# Fitting a nanobody to a helical face of a phosphohydrolase

The surface this nanobody covers on a *Desulfovibrio* phosphohydrolase is largely helical. A cluster of acidic side chains lies beside an aromatic, hydrophobic patch, with arginines and a lysine along the rim. Every structure here is modelled, and every effect reflects a computed assessment of the interface, with nothing measured.

Target sequence: MKCTSRSDSSTAGTSRPLADLPRLPGLGRQANTVPGDEACFALWDKYDMLPNIRRHSLLVAHIATSLAARAADLGFGVNVDEVRAGGLLHDIAKTYCVRHGGSHAQVGAAWTVAETGNYAIAQGVMMHVWWPWPLPEGSSICALPFFVMYADKRVRHDACVSLEERYDDLLGRYGHSEAAREGIYAAFRQGKNIESALSAQLGWTLYEDSFDCGRLVP

Starting nanobody: EVQLVESGGGVVQPGRSLRLSCAASGFTLKYGLMHWVRQAPGKGLEWIGNIFFEDYTKYNPSLKSLVTISRDDSTNTLYLQMNSLRAEDTAIYYCARGIPSGRRYNFKYWGKGTLVTVSS

Co-folded model of the target and the binder:
Amino acid sequence: MKCTSRSDSSTAGTSRPLADLPRLPGLGRQANTVPGDEACFALWDKYDMLPNIRRHSLLVAHIATSLAARAADLGFGVNVDEVRAGGLLHDIAKTYCVRHGGSHAQVGAAWTVAETGNYAIAQGVMMHVWWPWPLPEGSSICALPFFVMYADKRVRHDACVSLEERYDDLLGRYGHSEAAREGIYAAFRQGKNIESALSAQLGWTLYEDSFDCGRLVP
Amino acid sequence: EVQLVESGGGVVQPGRSLRLSCAASGFTLKYGLMHWVRQAPGKGLEWIGNIFFEDYTKYNPSLKSLVTISRDDSTNTLYLQMNSLRAEDTAIYYCARGIPSGRRYNFKYWGKGTLVTVSS
């Protein structure tokens, strides 16, 4: 049970800005730059993203954009272009961190701020692996971090998969200790909760959907 | 070494129920994605359903009302409960582990199968 009663009668079905969510410091000072596809691809070249990570990022952006477009059609205040850029950039630091170590989410968020000044996109990049706060209720789940995070969890390498398939793959590759397995399970549960919440808000049975990804990747 | 061994097959009359077992060794069932798949004589493979962590299950829509997948973590055993069996359910039943790679049904680990014959 929620500890505080929230009166939602005045805003049911209306998107809430990220003001209702924990935020990275500096969100109110962003430059509001939203890079288009060509600008994002130029950043991919600048940061030497490997071809497989580019293919992965295209699928993530496709799914995230599809969810955001549906949300916008339903009247939620979603910036679809911003969500798409978040999908394209979420792994911008992955090649670097594969080579040198470190957290690709943290490094990628820093690079996103440096390149775009857009803290909303940067927060999506920062938090795409794990959202460290309680999930928002109602229409607030229809926001960039959750579209990008969910889309990322629905893509294994360069193929669209179920959350179950995605996390079974992660268990096989990284689940060699109880601590690692516990972390993977926690992320799976979070993914399923986001899926359920988005499905309810979007009127869309997401766990059954392939998002037409087969035409984009074999 | 991962091993999967199915059992519980045999001849059963139409309309009856049957429970198949899949004993797993070399890994802990509750931590992995497990599937049941069947192959009728002369036919291709047909996915029945799967089970994952915390008993998240998904079923072939055409079989959904007729089958239940479960597991017993204490014995590391996967189960397929089949009800209202029909002649068309005659098949070799397999358990499998993982995500199919490449072509459909190319799972990394398969059992040897157990034959179910539905016959009056």
């Amino acid at each position: 049970m929620k500890c505080t009663s929230r009166s939602d009668s005045s805003t049911a079905g209306t998107s809430r800005p990220l003001a209702d969510l924990p935020r990275l410091p500096g969100l109110g000072r962003q430059a509001n730059t939203v890079p288009g596809d060509e600008a994002c691809f130029a950043l991919w070249d600048k940061y030497d993203m490997l071809p497989n990570i580019r293919r992965h990022s295209l699928l993530v952006a496709h799914i995230a954009t599809s969810l955001a477009a549906r949300a916008a059609d339903l009247g939620f205040g979603v910036n679809v272009d911003e969500v798409r850029a978040g999908g394209l950039l979420h792994d911008i630091a992955k090649t670097y961190c594969v080579r040198h170590g470190g957290s690709h989410a943290q490094v990628g968020a820093a690079w996103t701020v440096a390149e775009t000044g857009n803290y909303a996109i940067a927060q999506g990049v920062m938090m795409h692996v794990w959202w460290p706060w309680p999930l928002p209720e109602g229409s607030s789940i229809c926001a960039l971090p959750f579209f990008v995070m969910y889309a990322d969890k629905r893509v294994r390498h360069d193929a669209c998969v179920s959350l179950e398939e995605r996390y079974d793959d992660l268990l096989g590759r990284y689940g060699h200790s109880e601590a690692a397995r516990e972390g993977i399970y926690a992320a799976f549960r979070q993914g399923k909760n986001i899926e359920s919440a988005l499905s309810a808000q979007l009127g869309w049975t997401l766990y059954e959907d392939s998002f037409d990804c087969g035409r984009l990747v074999p | 070494e991962v091993q999967l061994v199915e059992s519980g097959g045999g001849v059963v009359q139409p309309g009856r129920s049957l429970r198949l077992s899949c004993a797993a060794s070399g890994f802990t069932l509750k931590y992995g994605l497990m599937h049941w798949v069947r192959q009728a004589p002369g036919k291709g493979l047909e996915w029945i359903g799967n089970i994952f962590f915390e008993d998240y299950t998904k079923y072939n829509p055409s079989l959904k009302s007729l089958v239940t997948i479960s597991r017993d973590d204490s014995t590391n055993t996967l189960y397929l409960q089949m009800n209202s069996l029909r002649a068309e359910d005659t098949a070799i039943y397999y358990c499998a582990r993982g995500i199919p790679s490449g072509r459909r049904y190319n799972f990394k680990y398969w059992g040897k199968g157990t034959l179910v014959t539905v016959s009056s």

Numbering runs sequentially along each chain and follows no antibody scheme. Below, residues numbered up to 120 are the binder's, and higher numbers are the target's.

All three binding loops make contact at the start. In CDR1, L33 lies against the target's acidic E164, E165 and D168. In CDR2, F52, F53 and Y56 gather around the target's F188, while E54 forms a salt bridge with R189. CDR3 contributes I99.

## The acidic cluster and the aromatic patch

What happens with F53W/I99V, which enlarges a CDR2 ring and trims a CDR3 side chain? It ranks worse than the starting design. Originally, F53 rests on the target's Y185, F188 and R189, and I99 on E165 and D169. The variant cannot be placed reliably, so its contacts are unknown. Tryptophan may crowd the patch, or valine may be a poor fit beside the acidic cluster.

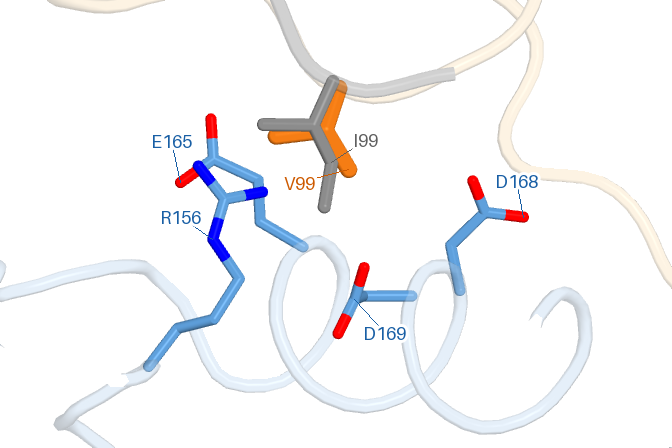
I99V, with the old side chain in gray, the new one in orange, and target residues R156, E165, D168 and D169 in blue. Each close-up shows one of several predicted models, with close polar atoms joined by dashes; only those that persist from model to model count as bonds in the text.

How does I99V fare alongside Y31W in CDR1? This pair is predicted to destabilize the complex. Y31 starts out against the target's R181 and Y185, both reasonable neighbors for an aromatic ring. No dependable structure emerges to show whether the larger tryptophan could take its place.

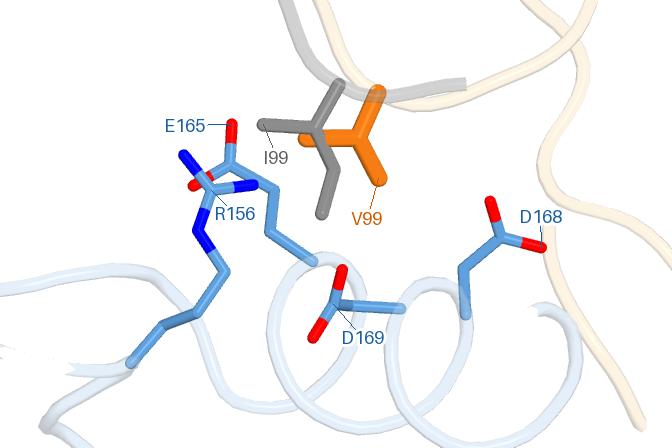
I99V near the target's R156, E165, D168 and D169.

And if I99V is paired with Y56F in CDR2? The variant comes out behind the starting design in the prediction. Y56 contacts the target's F188 and K192, and phenylalanine keeps its ring but removes the polar hydroxyl. The new binding geometry is uncertain. I99V is common to all three setbacks, which makes it a suspect, but it has not been tried alone.

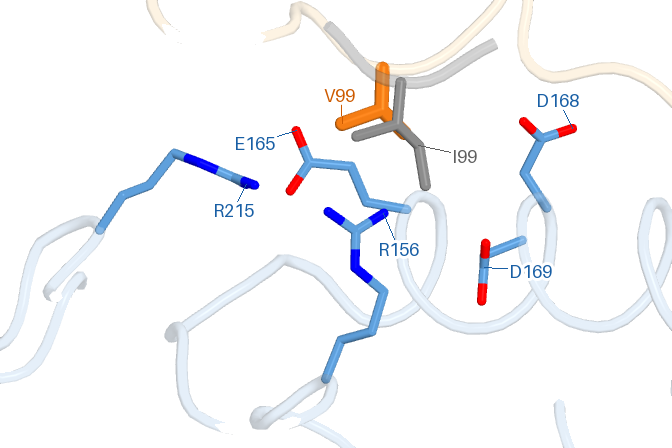
I99V with target residues R156, E165, D168, D169 and R215.

What about F53L together with G98F in CDR3? These substitutions are expected to hurt. Leucine replaces the flat ring lying on the target's Y185 and F188, while phenylalanine adds bulk where G98 only grazes D168. Lost aromatic packing and crowding are both plausible, though the modelled complex is too uncertain to show either.

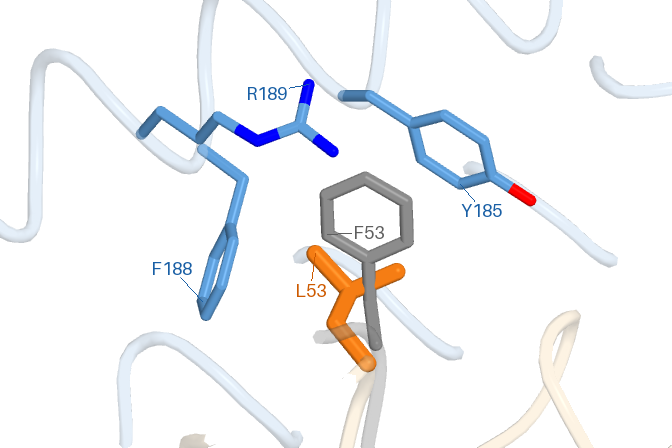
F53L beside the target's Y185, F188 and R189.

How does F53L/Y56S, with two smaller side chains in CDR2, compare? Predicted affinity decreases. Two of the three rings around the target's F188 are gone, and the nanobody has no well-defined placement. Leucine and serine probably cover less of this hydrophobic surface.

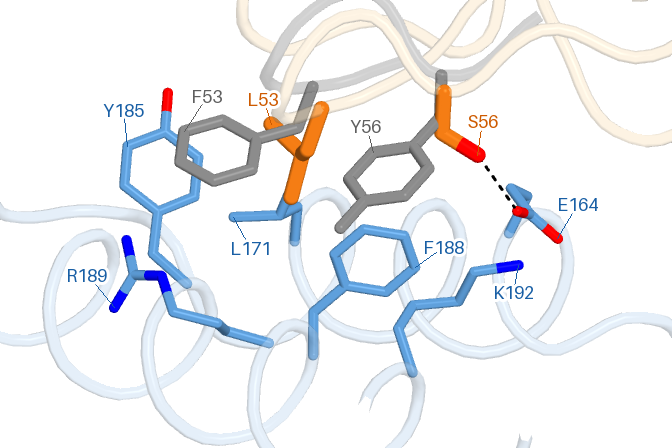
F53L/Y56S with target residues including Y185, F188, R189 and K192.

What do two histidines, F52H/I99H, do? They rank worse than the original residues. F52 has the broadest reach in the starting interface, touching the target's E164, Y167, D168, L171 and F188. Histidine is smaller and more polar, so it may suit that partly hydrophobic site poorly. There are no trustworthy new contacts to examine, and I99H could also contribute.

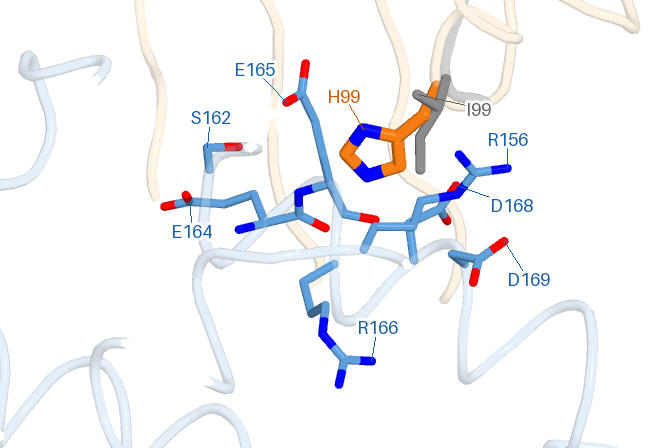
I99H, with the variant laid onto the earlier design's pose, near target residues including E165, D168 and D169.

What does F52G do by itself? It is predicted to destabilize the complex, so the starting nanobody remains the best design so far. Glycine has no side chain to set against the target's Y167, L171 and F188, and no convincing binding arrangement is found. This single substitution offers direct evidence that the prediction depends on F52, probably through the packing of its ring.

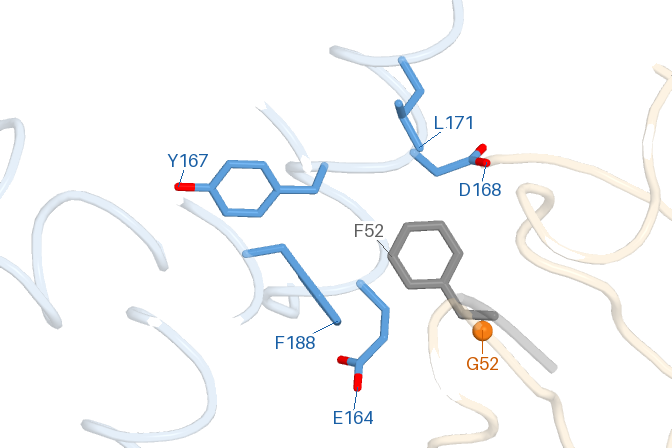
F52G among the target's E164, Y167, D168, L171 and F188.

## Around the target's Y207

What follows from K58S in CDR2 combined with P100G in CDR3? The pair ranks better and becomes the best design so far. Where K58 only brushes the target's Y207, S58 packs against it and hydrogen bonds to E164. G100 lightly touches E165, where proline had no consistent contact.

Other contacts shift too. The binder's P61 now meets E208 and its R97 forms a salt bridge with D168, while Y31 loses its packing on Y185, as does I99 on E165. A short polar side chain and a more flexible loop may let the nanobody settle differently, but their contributions cannot be separated.

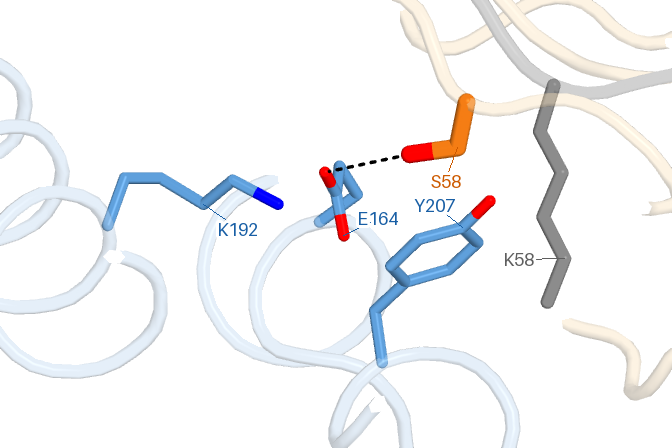
K58S with the target's E164, K192 and Y207.

On this new background, what is the effect of S58R with G32H in CDR1? The variant comes out behind in the prediction and is set aside. R58 lies against the target's E164 and Y207 and hydrogen bonds to the Y207 backbone. However, serine's hydrogen bond to E164 disappears, along with the salt bridge from R97 to D168. H32 only skims D168, as glycine did. One reading is that position 58 suits a small residue more than a long, positive lysine or arginine.

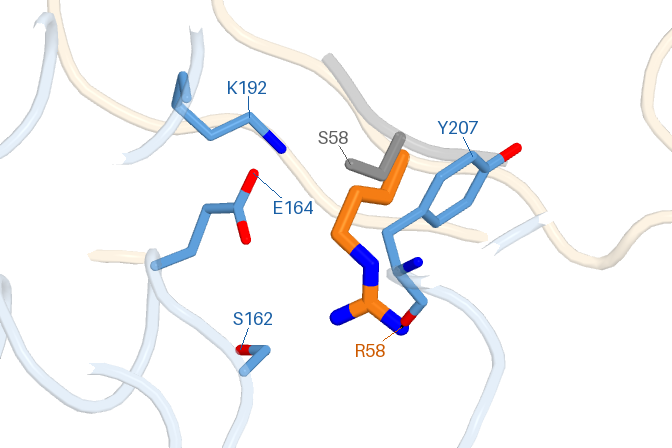
S58R next to target residues S162, E164, K192 and Y207.

What happens when CDR3 takes an arginine through G102R? Predicted affinity increases, and the substitution is kept. G102 had no lasting contact, whereas R102 hydrogen bonds through its backbone to the target's E165 and also bonds to the backbone of Y207. Its neighbor R103 gains a hydrogen bond to the E208 backbone and rests on S210. These additions apparently outweigh losing the R97 salt bridge and bringing R102 near the target's similarly charged R154.

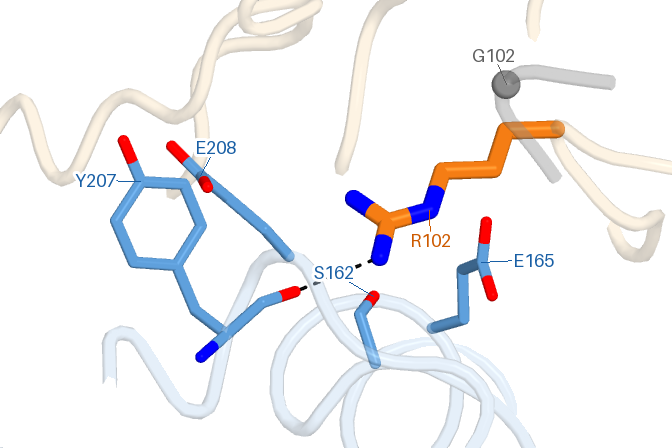
G102R with the target's S162, E165, Y207 and E208.

## The rim at the target's R181

How does the CDR1 pair T28P/Y31R fare? It is expected to help, and both substitutions join the best design so far. Position 28 has no regular contact with the target before or after. Y31 by now only glances off L171 and Y185, while R31 packs against R181. Two positive charges would ordinarily repel, although arginines can stack their flat ends. R102 also ceases to sit close to the target's R154, and proline may stiffen CDR1, but the contacts offer no clear explanation.

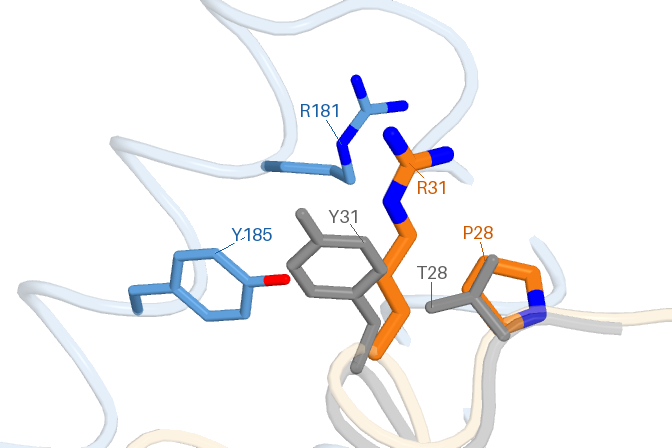
T28P/Y31R with target residues R181 and Y185.

## The center of the interface and its neighboring loops

What about F52R in CDR2 with R103H in CDR3? This variant ranks far worse than the best design so far. It puts a charge where F52 meets the target's Y167, L171 and F188, and replaces the arginine resting on S210. Its position on the target is unresolved. R103H may share the blame, but the result fits the histidine and glycine variants in suggesting that position 52 needs a hydrophobic ring, even with acidic residues close by.

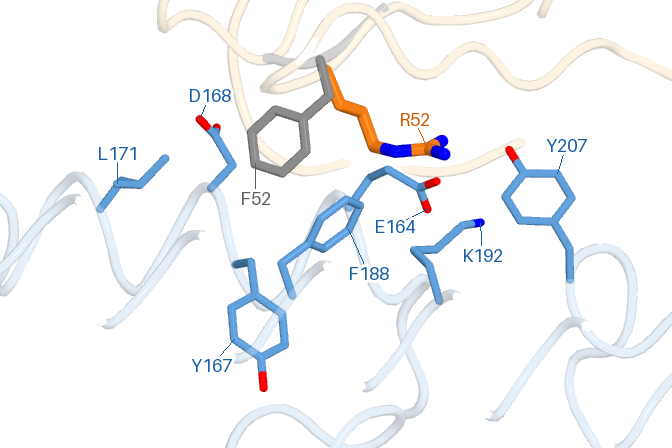
F52R, with the variant overlaid on the earlier design's pose, amid target residues including E164, Y167, D168, L171 and F188.

What comes of L33V/Y56W, which shrinks a CDR1 side chain and enlarges one in CDR2? Predicted affinity decreases sharply. L33 lies across the target's E164, E165 and D168, with its backbone hydrogen bonded to D168, and Y56 sits against F188 and K192. Valine branches closer to the backbone and may disturb the first arrangement, while tryptophan may be too big for the second. Without a reliable model of the variant, both ideas remain guesses.

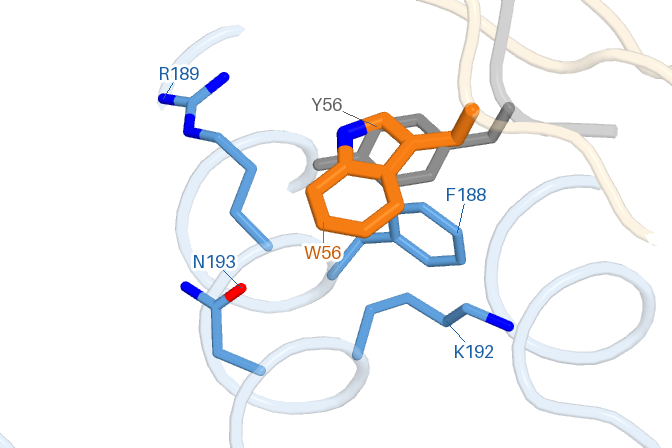
Y56W beside the target's F188, R189, K192 and N193.

And L33F, combined with G100N in CDR3? It is predicted to destabilize the complex greatly, so it too is dropped. A rigid ring may not fit where leucine meets the acidic cluster. G100 makes only faint contact with the target's R156 and E165, but asparagine could restrict the shape of its loop. The prediction gives no firm placement from which to judge.

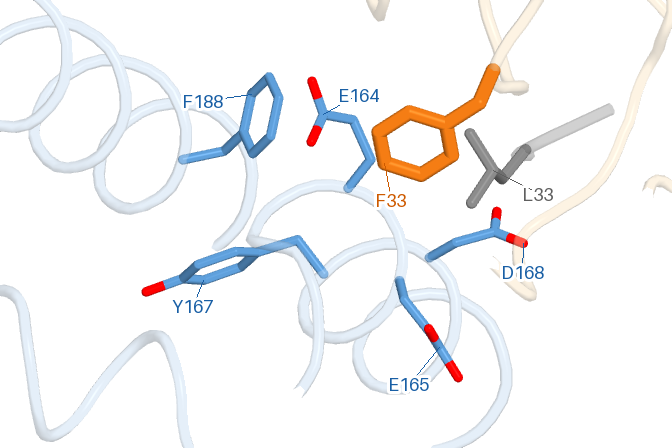
L33F with target residues E164, E165, Y167, D168 and F188.

What does G32H do when its partner is I99P in CDR3? The pair comes out ahead in the prediction and is kept. H32 just brushes the target's D168, like the glycine before it. I99 was lightly touching R156 and D169, and P99 lightly touches D168 and D169. Such marginal contacts do not explain the gain, though proline may hold CDR3 in a useful shape. G32H has now appeared in both a losing and a winning pair, so its own effect is unknown.

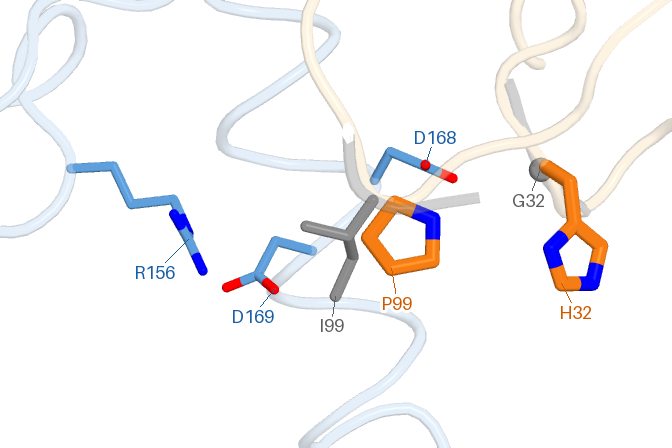
G32H/I99P near the target's R156, D168 and D169.

## The whole interface

The best design overall carries T28P/Y31R/G32H/K58S/I99P/P100G/G102R. It ranks far better than the starting nanobody, and its interface is predicted with confidence.

Final sequence: EVQLVESGGGVVQPGRSLRLSCAASGFPLKRHLMHWVRQAPGKGLEWIGNIFFEDYTSYNPSLKSLVTISRDDSTNTLYLQMNSLRAEDTAIYYCARGPGSRRRYNFKYWGKGTLVTVSS

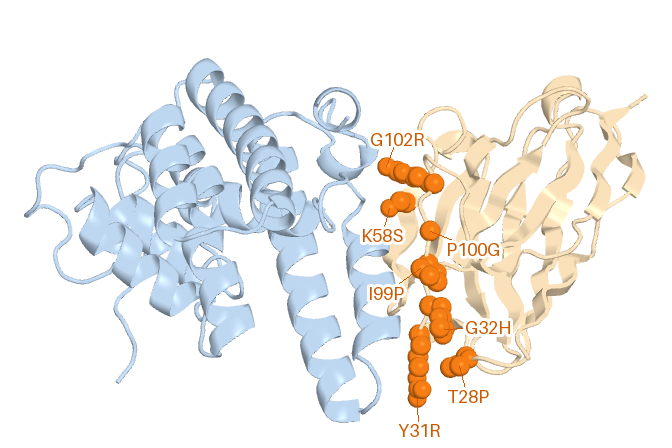
The final complex, with the target in pale blue, the binder in pale orange, and side chains that differ from the start as orange spheres.

At the center, the predictions favor keeping the binder's original residues. F52 supplies a hydrophobic ring against the target's Y167, L171 and F188, with the aromatic F53 and Y56 alongside. L33 provides a medium-sized aliphatic side chain and a backbone hydrogen bond at the acidic cluster.

Toward the edges, they favor a small polar residue at 58 against the target's Y207, and an arginine at 102, which bonds to E165 and Y207 while R103 reaches E208 and S210. In the final model, E54 pairs with the target's R189, and the framework residues P61 and K64 meet E208 through packing and a salt bridge, respectively. P28, R31, H32, P99 and G100 are supported only as members of pairs.

The clearest thing to avoid is removing the ring at 52. On the less direct evidence of paired substitutions, the predictions also discourage resizing L33, replacing F53 or Y56, putting valine or histidine at 99, and placing a long, positive side chain at 58.